The target is a metallopeptidase family protein from Eubacteriales.

Target sequence: MLSFEEAAEYLDTVVDELPEVLLRELNGGVNIVPQVMRSNKNSALYTLGQYNKGGKLGRYIIIYYGSFKASFPGASDEMLKNKLREVLLHELTHHNESLAGIKDLEYMDEAQVAHYESTGEFLPISNFAGKEKGEQ

Starting nanobody, numbered sequentially along its chain: QVQLVESGGGLVQAGGSLRLSCAASGITFDDRYRGWYRQAPGKERELVAGINTIIDLTYYADSVKGRFTISRDNAKNTVYLQMNSLKPEDTAVYYCAASTRLTLRLDYWGQGTQVTVSS

This is the structural model for those sequences.
């Protein structure tokens, strides 16, 4: 079973591989914590990762290692690494969609290219802020 | 050079308390994370508690949750571990570690301080 320290080291390698533009303005970084987090929507489900923005805490990602252990008991190291990468990239998608919703089209284009280069998929357009209708 | 210096270890009876301190030398050391790790004889080093110093996020190993509290004093560039309700199984060398990386990978380690809990 992948240990907490090994998971933290793996996440560091993933972050080092990513295009720097995907990490811009993530001032609180990528945090792995040992806690289990249950979903607010369904307490029988676990939250594996979380993106937070705004306020005094800035922008940061939390990865709940305890939730991985609870969700994937007996999983191989490789399976857990793949899932950690998947969850991290999912939370980075939220981060970059949030930045694109606040910033100009140049940021959106840069985030789309970087996301595609990392995942093979483009960011969902429906997640960008669409305030044009009556926002003045 | 940056150094992490632990203090506050010693011998204590079960049920007692100790407070560990981790002071960072160098007025310009700006870590993003400081954590406490411990190693008992014959065991691997394990996380005890950590704090992300940028966002004040704290977290604890399950074995110490509710008994230990991590905190920091930014003015003194010092992180504390308050250890209450100590048990013999808490006996270990306690190390302070720090990161300046985005992912909290540990780059700096102290020399360690012995904590011994007698029954």
């Amino acid at each position: 079973m992948l240990s907490f320290e090994e998971a933290a080291e793996y996440l560091d390698t993933v972050v080092d591989e990513l295009p720097e533009v995907l990490l811009r303005e993530l001032n609180g970084g990528v945090n792995i914590v040992p806690q289990v987090m249950r979903s607010n929507k369904n307490s029988a489900l676990y939250t594996l990762g979380q993106y937070n923005k705004g306020g005094k805490l800035g922008r940061y990602i939390i990865i709940y290692y305890g939730s991985f252990k609870a969700s994937f008991p007996g999983a191989s190291d490789e399976m857990l690494k793949n899932k950690l990468r998947e969850v991290l990239l999912h939370e980075l998608t939220h981060h970059n969609e949030s930045l694109a919703g606040i910033k100009d089209l140049e940021y959106m284009d840069e985030a789309q290219v970087a996301h595609y280069e990392s995942t093979g998929e483009f960011l969902p357009i429906s997640n960008f802020a669409g305030k044009e209708k009556g926002e003045q | 050079q940056v150094q992490l210096v632990e203090s506050g270890g010693g011998l204590v009876q079960a049920g007692g308390s100790l407070r560990l301190s981790c002071a960072a030398s160098g007025i310009t050391f700006d870590d993003r994370y400081r954590g406490w790790y411990r190693q008992a004889p014959g065991k691997e080093r394990e996380l005890v508690a950590g704090i992300n110093t940028i966002i004040d996020l704290t977290y604890y190993a399950d074995s110490v949750k509710g008994r230990f509290t991590i905190s920091r004093d930014n003015a003194k560039n010092t992180v504390y571990l308050q250890m209450n309700s100590l048990k013999p199984e808490d006996t270990a060398v306690y190390y302070c570690a720090a990161s300046t990386r985005l992912t909290l990978r540990l780059d700096y380690w102290g020399q360690g301080t012995q904590v011994t809990v007698s029954s």

All structures and binding outcomes here are computed predictions, and none has been measured.

## Step 1: CDR1 and CDR2

What do Asp31→Glu, Ile54→Val and Leu57→Tyr do to the starting nanobody?

Predicted affinity falls sharply, so the starting design remains the reference. There, binder Leu57 rests on the target's strand residues Asn31 and Ile62, Ile54 grazes a loop, and Asp31 has no steady partner. The variant cannot be placed reliably, leaving the cause open.

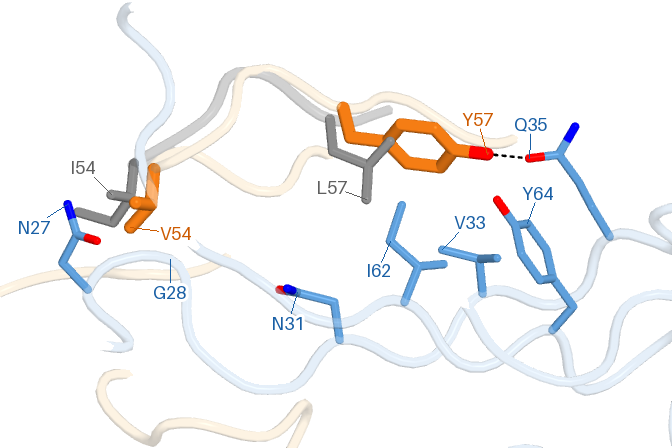
Leu57→Tyr and Ile54→Val near target Gly28, Asn31 and Ile62, with old side chains gray, new ones orange and target residues blue. Each close-up shows one of several predicted models, with close polar atoms joined by dashes; the discussion ignores those that don't recur across predictions.

## Step 2: Two tyrosines

How about Leu57→Tyr with Leu102→Tyr and Thr103→Ser?

The modelled interaction gets much weaker, with no dependable pose. In the reference, binder Leu102 lies against target Leu23 and Gly29 and pairs its backbone with Val30, while Thr103 hydrogen-bonds to target Asp12. A bulky ring at 102 may not fit there.

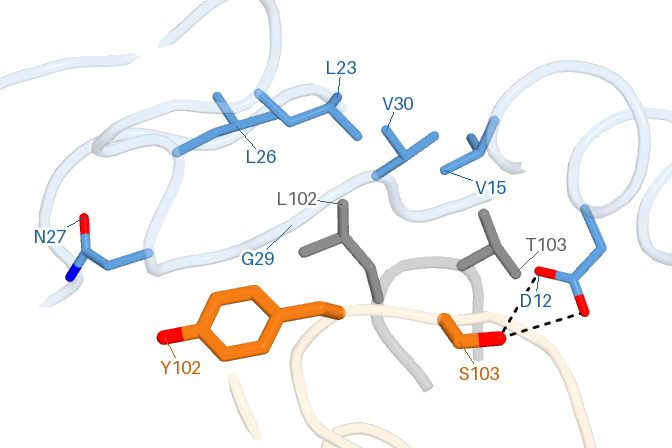
Leu102→Tyr and Thr103→Ser beside target Asp12, Leu23 and Val30.

## Step 3: Conservative swaps

What follows from Ile54→Val, Leu57→Ile and Thr103→Ser?

This variant scores far below the reference and finds no clear placement. Binder Ile54 and Thr103 each lose a methyl group, and 57 branches closer to the backbone. Together, these may loosen packing such as Thr103's against target Asp12 and Val15.

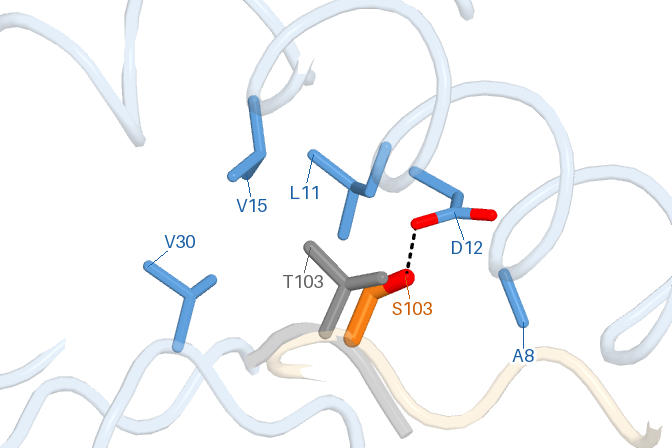
Thr103→Ser near target Asp12 and Val15.

## Step 4: Arginine in CDR3

What if Leu57→Tyr and Thr103→Ser come with Leu102→Arg?

Predicted affinity rises, and all three swaps enter the reference. The pose shifts: binder Tyr57 covers target Val33 and Ile62, a plausible nonpolar bed for a ring, and Ser103 keeps the hydrogen bond to Asp12. Binder Arg32 trades its bond to target Asn27 for bonds to Gly28 and Asn31.

Only residue 102 differs from step 2, so arginine suits this combination better than tyrosine. It gives up leucine's contacts and only brushes target Asp12, although its positive charge may suit that acidic helix.

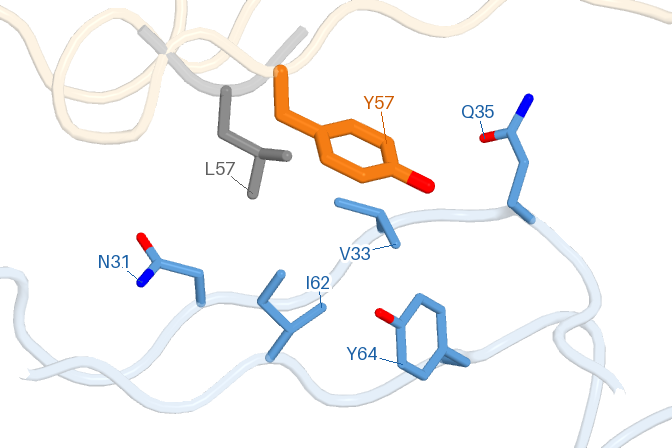
Leu57→Tyr beside target Asn31, Val33 and Ile62.

## Step 5: Glycine and phenylalanine

Where do Asp56→Gly and Leu104→Phe lead?

They give a much weaker modelled interaction and an uncertain pose. In the reference, binder Leu104 nestles against Ala8, Leu11 and Asp12 on the target's helix. A rigid ring could crowd this spot, or glycine could make CDR2 too flexible.

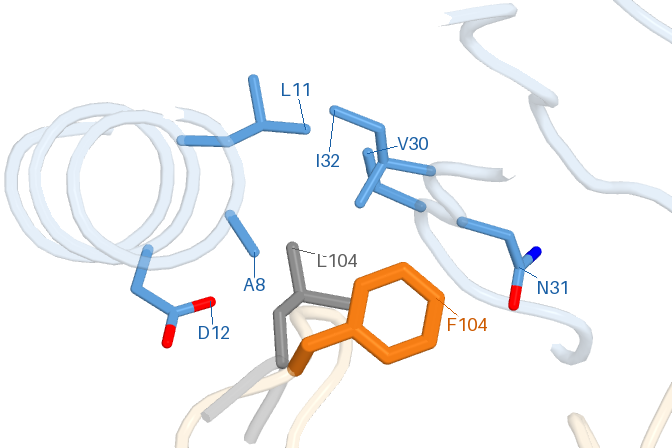
Leu104→Phe among target Ala8, Leu11 and Asp12.

## Step 6: Along CDR2

How does the nanobody respond to Asn52→Ser, Ile54→Ser and Ile55→Tyr?

Predicted affinity drops steeply, and no convincing complex forms. Binder Asn52 normally hydrogen-bonds to target Asn31, Ile54 meets Gly28, and Ile55 sits on Asn31, Tyr60 and Ile62. The serines may be too short to replace those contacts, and tyrosine too large.

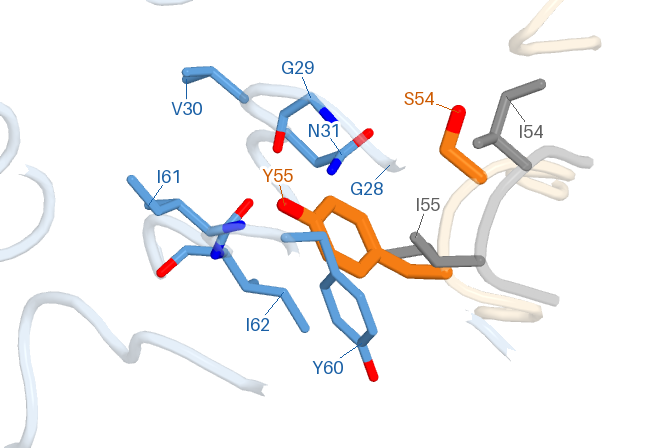
Ile55→Tyr and Ile54→Ser, overlaid on the earlier pose, near target Gly28, Asn31, Tyr60 and Ile62.

## Step 7: Leucine and two glycines

What comes of Arg102→Leu, Leu104→Gly and Arg105→Gly?

The design scores far below the reference, without a settled position. The glycines remove binder Leu104's helix packing and Arg105's salt bridge to target Asp12. With both positive charges gone too, CDR3 probably has little to hold the acidic helix.

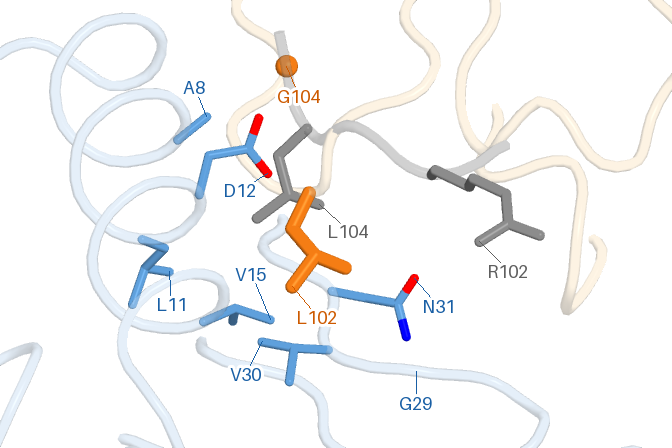
Leu104→Gly and Arg102→Leu, overlaid on the earlier pose, near target Ala8, Leu11 and Asp12.

## Step 8: Valine and tryptophan

What is the effect of Tyr59→Val with Leu104→Trp?

The modelled interaction weakens greatly, and the pose is unresolved. Valine may fall short of target Pro34 and Gln35, which binder Tyr59 leans on, while tryptophan may overfill leucine's place against the helix.

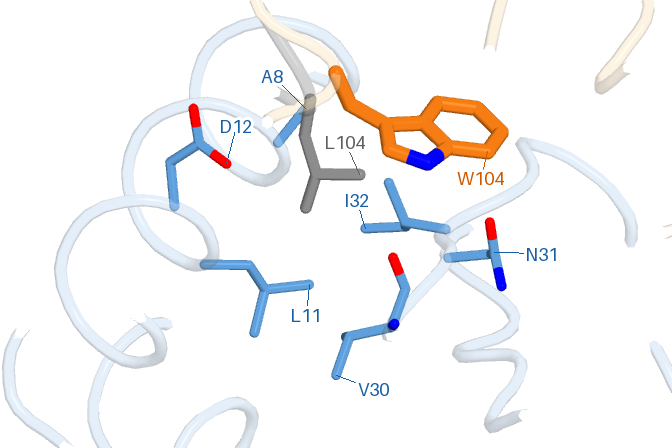
Leu104→Trp, overlaid on the earlier pose, beside target Ala8, Leu11 and Ile32.

## Step 9: Positions 33 and 58

How do Tyr33→Thr and Thr58→Asn fare?

The pair scores above the reference and is carried forward. Binder Tyr33's hydrogen bond to the backbone of target Ile32 disappears, and neither new residue makes steady contact. Framework Leu47 regains packing on target Phe4, which it lost in step 4. The benefit may be indirect, and neither swap can be credited alone.

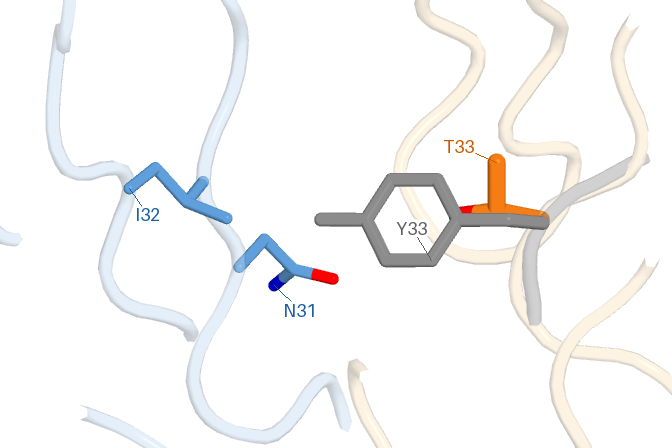
Tyr33→Thr near target Asn31 and Ile32.

## Step 10: Tryptophan and methionine

What happens with Asp56→Trp and Leu104→Met?

Predicted affinity falls a long way. Binder Trp56 lies on target Leu57, which aspartate only skimmed, and Met104 keeps the helix contacts while reaching target Val30, Asn31 and Ile32. Binder Leu47 leaves target Phe4, but the contacts hardly explain so large a drop.

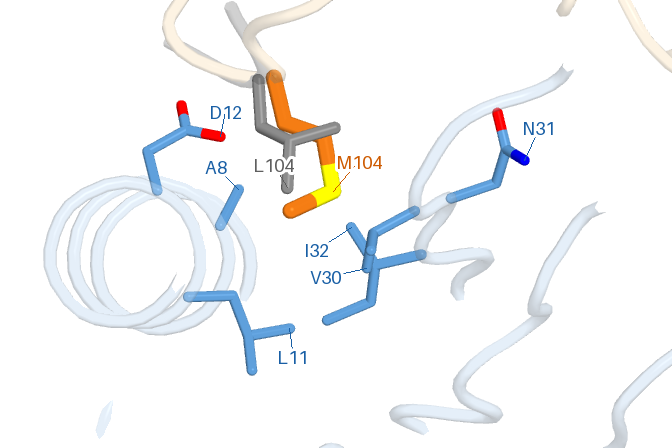
Leu104→Met between target Ala8, Leu11, Val30 and Ile32.

## Step 11: CDR2 and CDR3

What about Asn52→Ile, Ile54→Thr and Ser103→Pro?

The modelled interaction becomes far weaker. Binder Ile52 touches target Asn31 and Val33 but cannot supply asparagine's hydrogen bond, and Thr54 only skims Gly28. Pro103 loses serine's bond to target Asp12, and the neighbouring Leu104 backbone loses its own. These missing polar links are a likely cost.

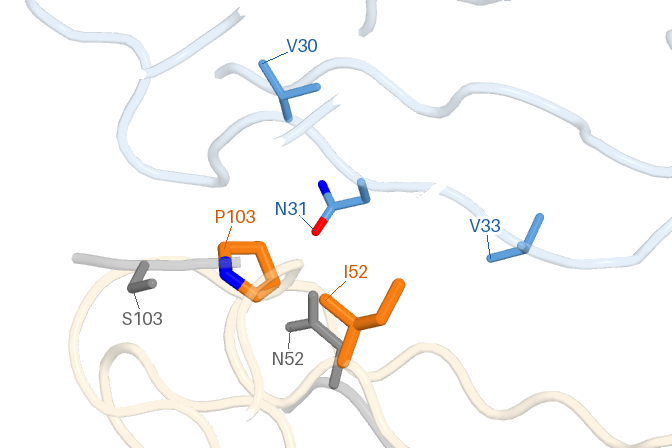
Ser103→Pro and Asn52→Ile near target Val30, Asn31 and Val33, with the old binder overlaid on the new pose.

## Step 12: Positions 57, 59 and 104

How do Tyr57→Phe, Tyr59→Ile and Leu104→Pro play out?

They score far below the reference, with no trustworthy pose. Both binder tyrosines had covered target Val33 and Gln35; one now loses its hydroxyl, the other its ring. Proline lacks a backbone NH, probably forfeiting Leu104's hydrogen bond to target Asp12.

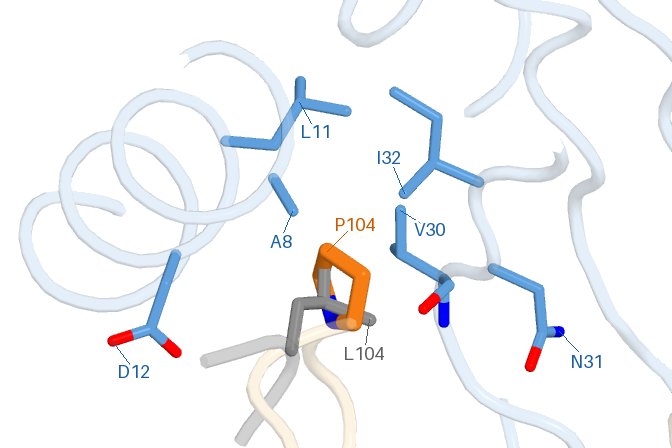
Leu104→Pro beside target Ala8, Leu11 and Asp12.

## Step 13: Changing charges

What results from Tyr59→Glu and Arg105→Asn?

Predicted affinity is much lower, and the placement is unclear. Glutamate puts a charge where the binder's ring met nonpolar target Val33 and Pro34. Neutral asparagine cannot keep Arg105's salt bridge to target Asp12. Either could be costly.

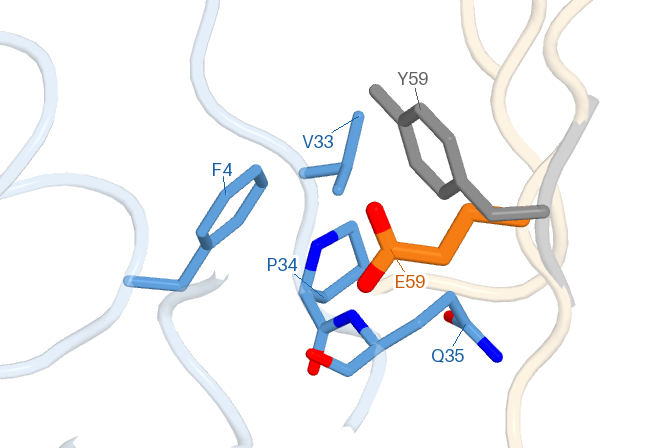
Tyr59→Glu, overlaid on the earlier pose, near target Val33, Pro34 and Gln35.

## Step 14: All three CDRs

Where do Thr33→Phe, Tyr57→Val and Arg102→Asp leave the design?

It scores far below the reference. Binder Phe33 gains contact with target Phe4, but Val57 scarcely reaches target Val33 and Gln35, and Tyr59 slips off Val33. Asp102 also brings a negative charge near target Asp12, so repulsion may add to the thinner packing.

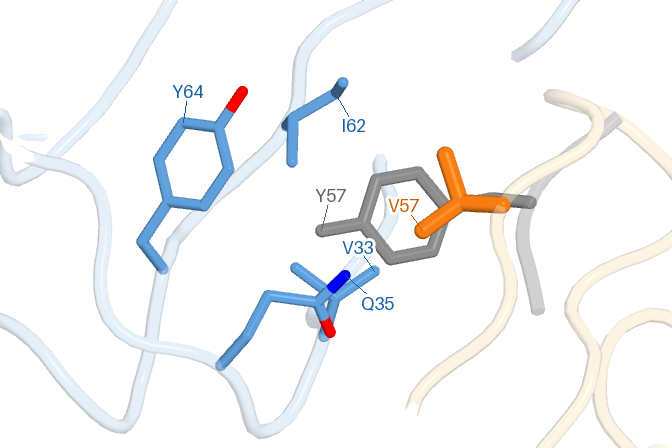
Tyr57→Val beside target Val33 and Gln35.

## Step 15: Alanine and valine

What do Ser103→Ala and Arg105→Val bring?

The modelled interaction gets much weaker, and no firm pose emerges. Binder Ser103's hydroxyl and Arg105's charge both engage target Asp12 in the reference. Nonpolar replacements can do neither job, which plausibly accounts for the loss.

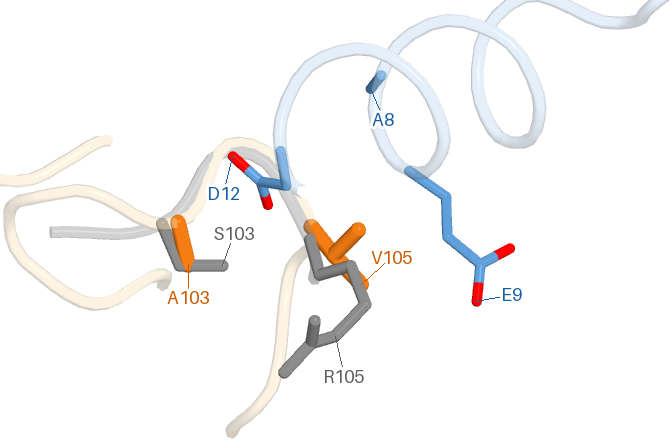
Arg105→Val and Ser103→Ala near target Glu9 and Asp12.

## Step 16: Positions 32 and 57

What do Arg32→Tyr and Tyr57→Leu change?

Predicted affinity falls heavily, leaving the pose in doubt. Tyrosine is unlikely to reproduce binder Arg32's hydrogen bonds to target Asn31 and the Gly28 backbone, and leucine may cover target Val33 and Gln35 less well than Tyr57.

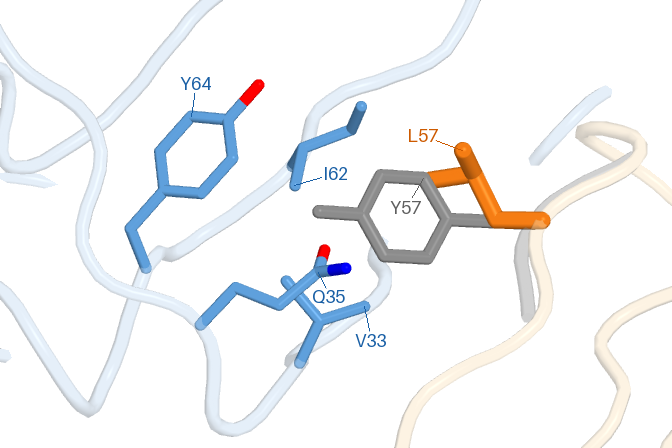
Tyr57→Leu near target Val33 and Gln35.

## What does this target want?

The best design comes from step 9 and carries Tyr33→Thr, Leu57→Tyr, Thr58→Asn, Leu102→Arg and Thr103→Ser. Its interface is confidently modelled, and its predicted affinity is far above the starting nanobody's.

Final sequence: QVQLVESGGGLVQAGGSLRLSCAASGITFDDRTRGWYRQAPGKERELVAGINTIIDYNYYADSVKGRFTISRDNAKNTVYLQMNSLKPEDTAVYYCAASTRRSLRLDYWGQGTQVTVSS

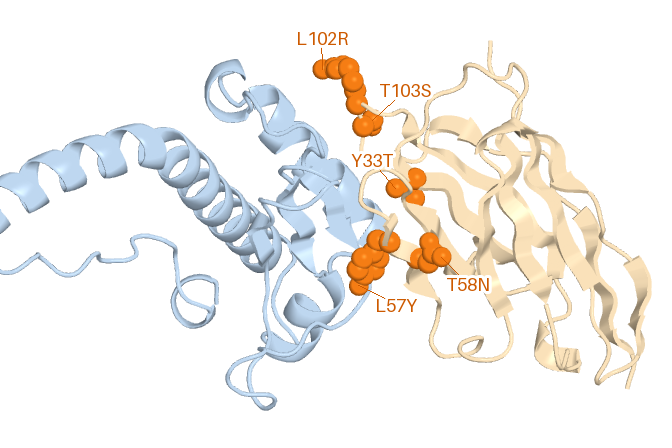
The final complex, with the target pale blue, the binder pale orange and side chains that differ from the start as orange spheres.

On the target's helix, the predictions favor surrounding Asp12 with a hydroxyl at binder 103, the backbone of 104 and a positive Arg105. Leucine at 104 fits against target Ala8 and Leu11. In the framework, Tyr37 hydrogen-bonds to target Glu5, and Leu47 meets Phe4 and Pro34.

Along the target's strands and loops, they favor hydrogen-bonding side chains at binder 32 and 52 for target Asn31, isoleucines at 54 and 55 for Gly28, Tyr60 and Ile62, and tyrosines at 57 and 59 over the Val33 to Gln35 stretch.

Since every step combines swaps, the warnings are tentative. The predictions disfavor designs that strip away partners of target Asp12 or Asn31, put acid or proline in CDR3, shrink the CDR2 tyrosines or replace binder Leu104, even when contacts are added.